Substitutions in a nanobody against ribosomal protein uL22

The target is uL22, a protein of the large ribosomal subunit, here from an unclassified member of the Elusimicrobiota. The site is a mostly helical surface with an adjoining loop, where charged residues lie beside small hydrophobic ones.

Target sequence: MEATAHARFQRYGTRKVAQVLKEIRGKSVLEAERLLPMIPRICSRMISKAVRSAAANLVNQATKAGRPLAPEKVYIKSCWSTMGPMGNMKRMLPAPQGRAYTFKRKVCHLTVVVSDERVMGKRK

Starting nanobody: EVQLVESGGGLVQPGGSLRLSCAASGRTDFLKTMAWFRQAPGQEREFVAGINLRDGRTLYADSVRGRFTNSRDNSKNTLYLQMNSLRAEDTAVYYCAASWFYLPDDLHDAGVYAYWGQGTLVTVSS

Folding the sequences together gives this model.
Amino acid sequence: MEATAHARFQRYGTRKVAQVLKEIRGKSVLEAERLLPMIPRICSRMISKAVRSAAANLVNQATKAGRPLAPEKVYIKSCWSTMGPMGNMKRMLPAPQGRAYTFKRKVCHLTVVVSDERVMGKRK
Amino acid sequence: EVQLVESGGGLVQPGGSLRLSCAASGRTDFLKTMAWFRQAPGQEREFVAGINLRDGRTLYADSVRGRFTNSRDNSKNTLYLQMNSLRAEDTAVYYCAASWFYLPDDLHDAGVYAYWGQGTLVTVSS
Repeated sequence: MEATAHARFQRYGTRKVAQVLKEIRGKSVLEAERLLPMIPRICSRMISKAVRSAAANLVNQATKAGRPLAPEKVYIKSCWSTMGPMGNMKRMLPAPQGRAYTFKRKVCHLTVVVSDERVMGKRK
Repeated sequence: EVQLVESGGGLVQPGGSLRLSCAASGRTDFLKTMAWFRQAPGQEREFVAGINLRDGRTLYADSVRGRFTNSRDNSKNTLYLQMNSLRAEDTAVYYCAASWFYLPDDLHDAGVYAYWGQGTLVTVSS
């Protein structure tokens, strides 16, 4: 049984997000929630919220199926970030003195998939 | 195996008071956060009040601040919502919610709560 949560249009670089995701991939949600506050990256709060939302979705789904889940049996099956569609949004401001400036915005989309089954084939 | 049961709803006149209760049963030792939400007909579910069960920190929606008080009885795993100075716009079904996680910045976000009660109706009408 699986559930998913998304955090779209997040103002973080995909590379830094991916570094944090590496630390929690395959872990239980309880273990991930213990680790994330210890990681000194501001994106960890966004990731933690997505993990919590995915866990809540799975528990709700399991409850509706008549299969209550214990918190320790919820695992991060997969998680990834992708670059948002506005990777190079450039806008020239009209400046009469010929001065123009552009904006670049880093945007990512985070996806977290949780499961009641531990990912097989991984060594701790 | 966490169950939340709300009680205390009813009909009350404007300016009156009600006290809602949410009894938590089952494997409640894992719960870290509890909250009240409400939903009026035709509207989305709205945060009312939340509490961190470890440190007692509370947050209130602006619409209820100063009128509603969130509290709990640690020995009975019961969350209370004392509602004073009730108004017609407080009419809604009130839901209790709970989470395994501390939610220091997300108490107001319904999407992070795993457990929900069935709700109790509060009607404020003359």

Every structure and outcome here reflects a computed picture of the interface, and none is an experimental measurement. Residues are numbered sequentially along each chain, without an antibody numbering scheme.

The starting binder engages mainly through its CDR3 loop, with aromatic residues against the target's Val29, Ala55, Val59 and Pro71, and aspartates facing the target's Arg45, Lys49 and Arg52. Each candidate is made from, and compared with, the best design so far, called the parent.

The first candidate, p.Leu103Gln in CDR3, is expected to hurt. The binder's leucine rests against target Arg52, whereas the glutamine version cannot be placed reliably. Arginine has a hydrocarbon stem below its charged tip, which a polar amide may suit less well.

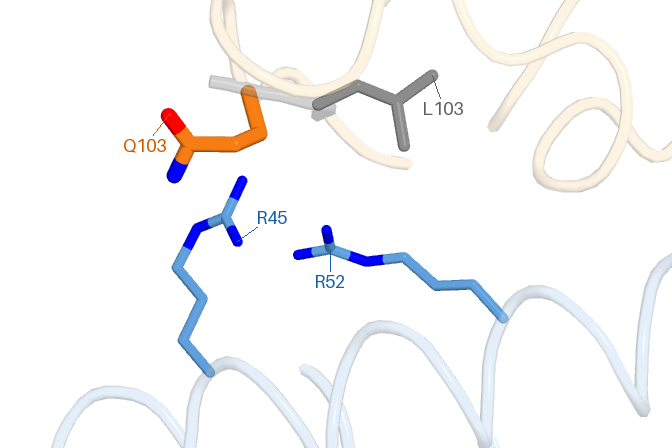
Binder p.Leu103Gln near target Arg45 and Arg52, with the old side chain gray, the new one orange and target residues blue. Each close-up shows one of several predicted models, with close polar atoms joined by dashes; some don't hold up in repeat predictions, and the text doesn't count them.

With p.Phe101Tyr, the modelled interaction gets weaker. Binder Phe101 nestles among target Val29, Glu33, Arg52 and Ala55, and with tyrosine no dependable arrangement emerges. The added hydroxyl may lack room or a hydrogen-bond partner.

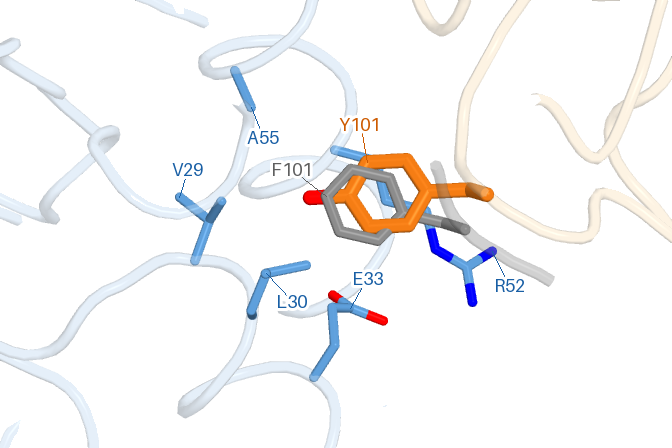
Binder p.Phe101Tyr among target Val29, Leu30, Glu33, Arg52 and Ala55.

Removing a hydroxyl at the end of CDR3, p.Tyr115Phe, weakens the predicted interaction. Binder Tyr115 leans on target Val59. Phenylalanine could in principle do the same, yet the complex becomes uncertain, so this contact does not explain the loss.

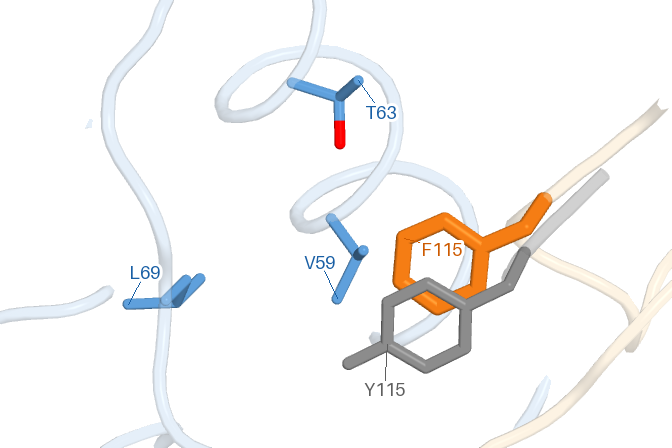
Binder p.Tyr115Phe beside target Val59, Thr63 and Leu69.

The pair p.Tyr102Leu + p.Tyr115Val is expected to hurt. In the parent, binder Tyr102 makes a backbone hydrogen bond to target Arg52, and Tyr115 covers target Val59. The candidate has no trustworthy placement. Losing either ring could unsettle the loop, and their effects cannot be separated.

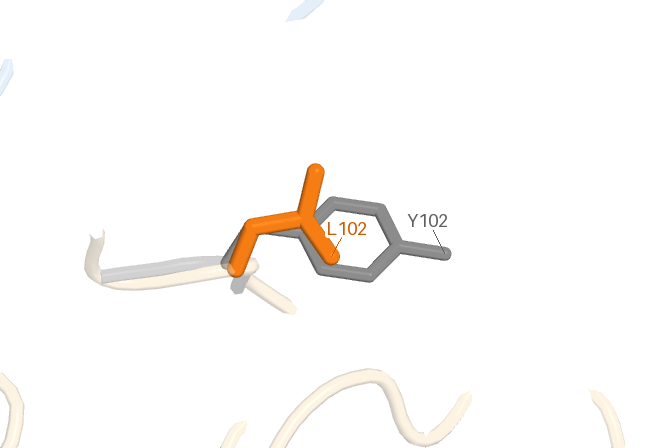
Binder p.Tyr102Leu, with no target residue near enough to draw.

The modelled interaction weakens with p.Leu103Val + p.Asp105Ser. Valine shortens the binder side chain that meets target Arg52, and serine removes the charge that pairs with target Arg45. Either could matter, but the new contacts are too uncertain to read.

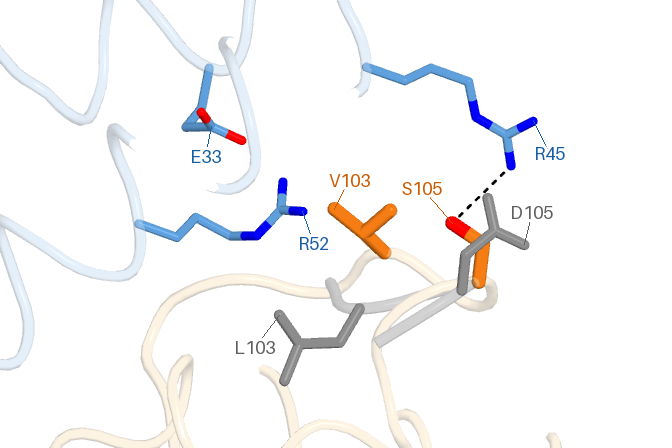
Binder p.Leu103Val + p.Asp105Ser near target Glu33, Arg45 and Arg52.

Next, p.Leu103Arg is expected to hurt. It puts a positive charge where the binder's leucine touches target Arg52, and the nanobody loses its well-defined position. Repulsion is plausible, although it cannot explain the glutamine result. Loss of leucine's nonpolar shape would fit both.

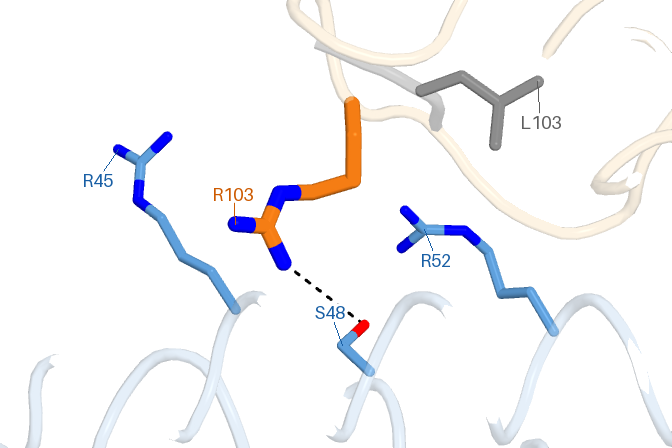
Binder p.Leu103Arg near target Arg45, Ser48 and Arg52.

In CDR1, p.Arg27His makes the modelled interaction weaker. Binder Arg27 forms a salt bridge with target Glu72, while the histidine candidate yields no reliable complex. Shorter and mostly neutral, histidine is probably a poorer partner for that glutamate.

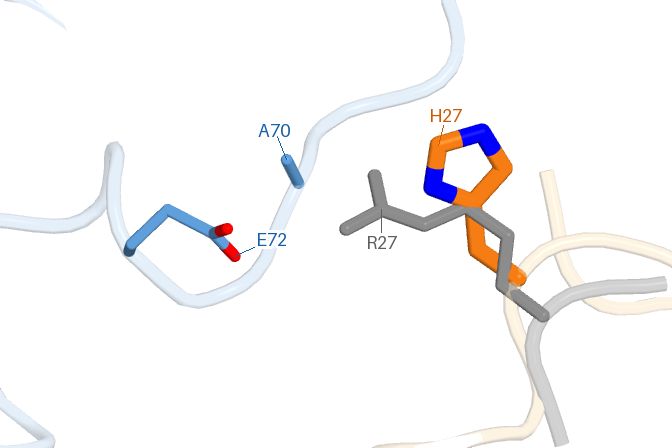
Binder p.Arg27His beside target Ala70 and Glu72.

Back in CDR3, p.Asp109Tyr is expected to hurt. Binder Asp109 lies against target Lys49 and pairs with its charge. With tyrosine the binding geometry is unresolved, possibly because a neutral ring cannot replace the salt bridge.

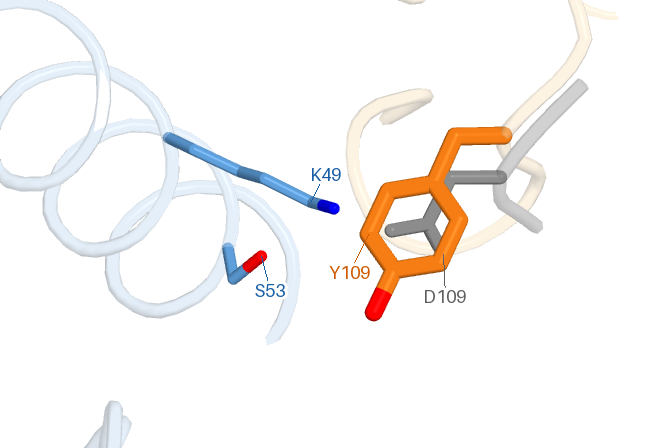
Binder p.Asp109Tyr beside target Lys49 and Ser53.

With p.Pro104Asp, the modelled interaction gets stronger, and this candidate becomes the parent. Binder Pro104 only grazes target Arg52, and the aspartate has no persistent partner, so direct contacts do not explain the gain. An extra negative charge near a basic surface might help, as might releasing proline's constraint on the backbone.

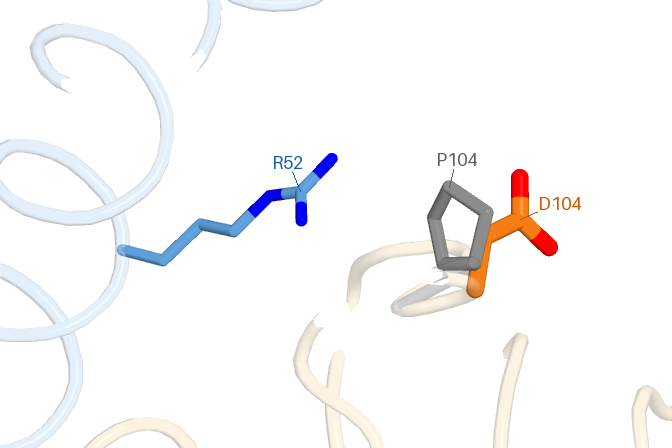
Binder p.Pro104Asp near target Arg52.

The combination p.Gly111Asn + p.Val112Leu is expected to help, and both substitutions are carried forward. Binder Val112 meets only target Arg52, while the longer leucine also reaches Lys49 and Ser53. Binder position 111 skims target Ser53 and Ala56 before and after. Nearby, binder Asp106 trades a salt bridge with target Arg52 for one with Lys49, and binder Asp105 and Asp109 lose their packing against target Arg45 and Lys49, respectively. Leucine's broader coverage is a plausible cause, but neither substitution is tested alone.

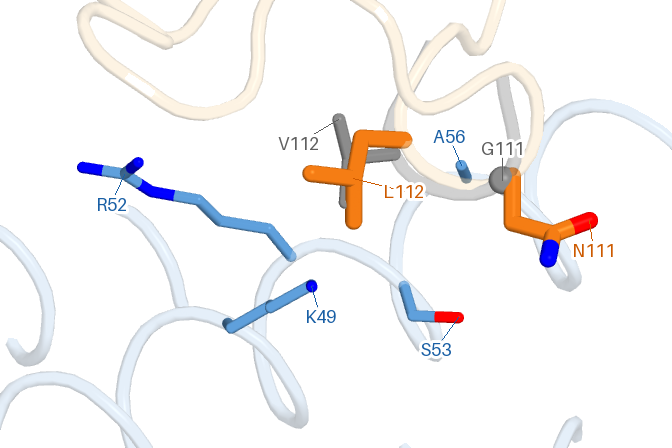
Binder p.Gly111Asn + p.Val112Leu along target Lys49, Arg52, Ser53 and Ala56.

Lengthening an acidic side chain with p.Asp106Glu weakens the modelled interaction. Both versions of the binder residue form salt bridges with target Arg45 and Lys49 and lie against the lysine. The contacts leave the result unexplained, though glutamate's extra flexibility may carry a cost.

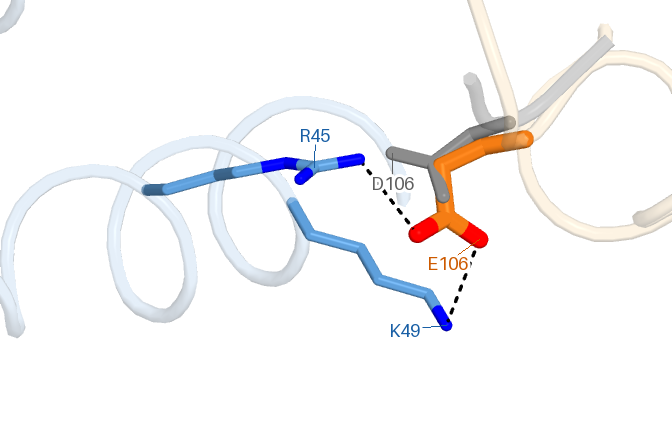
Binder p.Asp106Glu facing target Arg45 and Lys49.

With p.Trp100Phe, the modelled interaction gets much stronger, giving a new parent. Binder Trp100 touches target Ala55, Val59, Pro71 and Val74, and phenylalanine keeps all but Val74. Meanwhile, binder Ala114 gains a backbone hydrogen bond to target Asn60. The smaller ring may let CDR3 settle more snugly against the helix while still covering the hydrophobic patch.

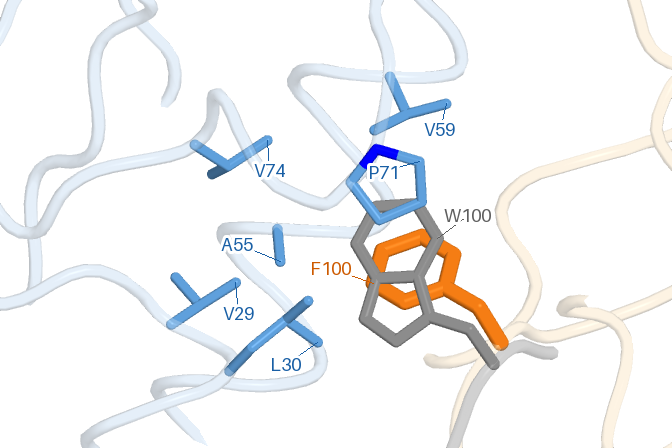
Binder p.Trp100Phe among target Val29, Leu30, Ala55, Val59, Pro71 and Val74.

The candidate p.Phe100Leu + p.Asn111Leu is expected to hurt. Binder Leu100 still reaches target Val59 and Pro71 but loses Ala55. At binder position 111, either residue merely brushes target Ser53, Ala56 and Asn57. Leucine may fill the hydrophobic patch less fully than a flat ring, although the change at 111 could contribute.

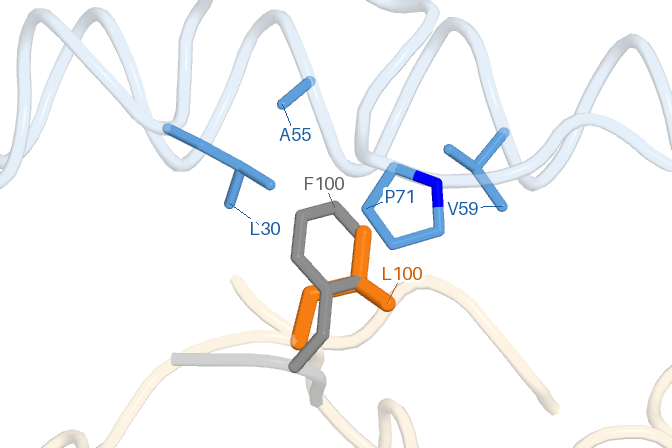
Binder p.Phe100Leu among target Leu30, Ala55, Val59 and Pro71.

The modelled interaction becomes far weaker with p.Phe100Trp + p.Phe101Leu. The parent's neighbouring phenylalanines together span target Val29, Glu33, Arg52, Ala55, Val59 and Pro71, whereas this candidate finds no convincing fit. Restoring tryptophan undoes a large gain. Because the earlier parent with Trp100 and Phe101 has a defined interface, Leu101 probably adds harm of its own.

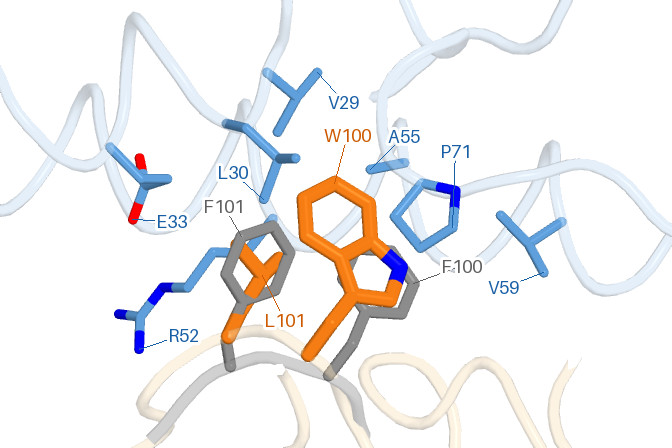
Binder p.Phe100Trp + p.Phe101Leu with target residues including Val29, Arg52, Ala55, Val59 and Pro71.

In CDR1, p.Asp29Ser leaves the modelled interaction essentially unchanged, and the parent stays. Neither binder residue makes lasting contact with the target, which fits a neutral result. Binder Asp106 also loses its salt bridge to target Arg45, suggesting that this particular pairing is dispensable.

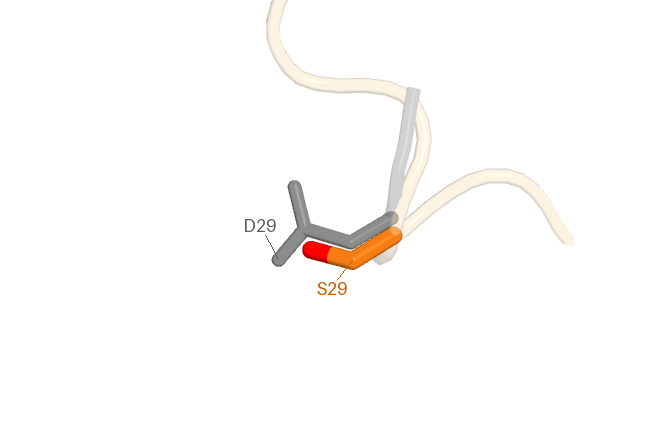
Binder p.Asp29Ser, with no target residue close enough to show.

Together, p.Asp109Leu + p.Tyr115Asn are expected to hurt badly. Binder Leu109 touches target Lys49 but cannot form aspartate's salt bridge. Binder Asn115 only grazes target Val59 and Thr63, where tyrosine sits against Val59. Binder Phe100 also loses target Ala55, and a new hydrogen bond from binder Asn111 to target Ser53 does not compensate. Lost charge pairing and lost aromatic packing may both contribute.

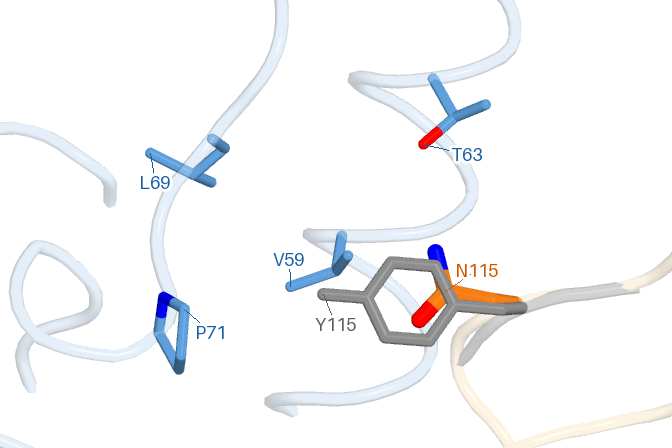
Binder p.Tyr115Asn near target Val59, Thr63, Leu69 and Pro71.

The best design carries p.Trp100Phe + p.Pro104Asp + p.Gly111Asn + p.Val112Leu. Its modelled interaction is much stronger than that of the starting nanobody, and its interface is predicted with confidence.

Final nanobody: EVQLVESGGGLVQPGGSLRLSCAASGRTDFLKTMAWFRQAPGQEREFVAGINLRDGRTLYADSVRGRFTNSRDNSKNTLYLQMNSLRAEDTAVYYCAASFFYLDDDLHDANLYAYWGQGTLVTVSS

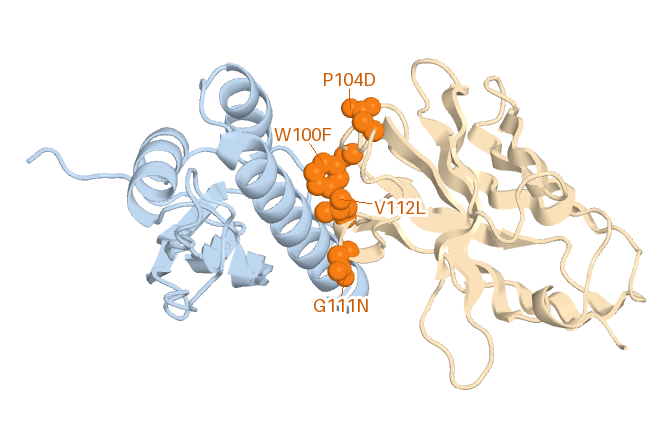
The whole final complex, with the target pale blue, the binder pale orange and side chains that differ from the start as orange spheres.

For this target, the predictions favor an aromatic CDR3 core of well-matched size. Binder Phe100 covers target Ala55, Val59 and Pro71, Phe101 sits among target Val29, Glu33, Arg52 and Ala55, and Tyr115 rests on target Val59. Binder Leu112, introduced alongside Asn111, extends the packing along the helix. Backbone hydrogen bonds link binder Tyr102 and Ala114 to target Arg52 and Asn60, respectively.

Around that core, the predictions favor complementary charges: binder Asp106 and Asp109 facing target Lys49, and binder Arg27 facing target Glu72. They also prefer aspartate to proline at binder position 104, despite its lack of a steady partner. On the binder, they argue against tryptophan at 100, tyrosine or leucine at 101, glutamine or arginine at 103, and removing the charge at 27 or 109. Even the conservative p.Asp106Glu and p.Tyr115Phe are expected to hurt, so the exact side chain appears to matter as well as its chemical class.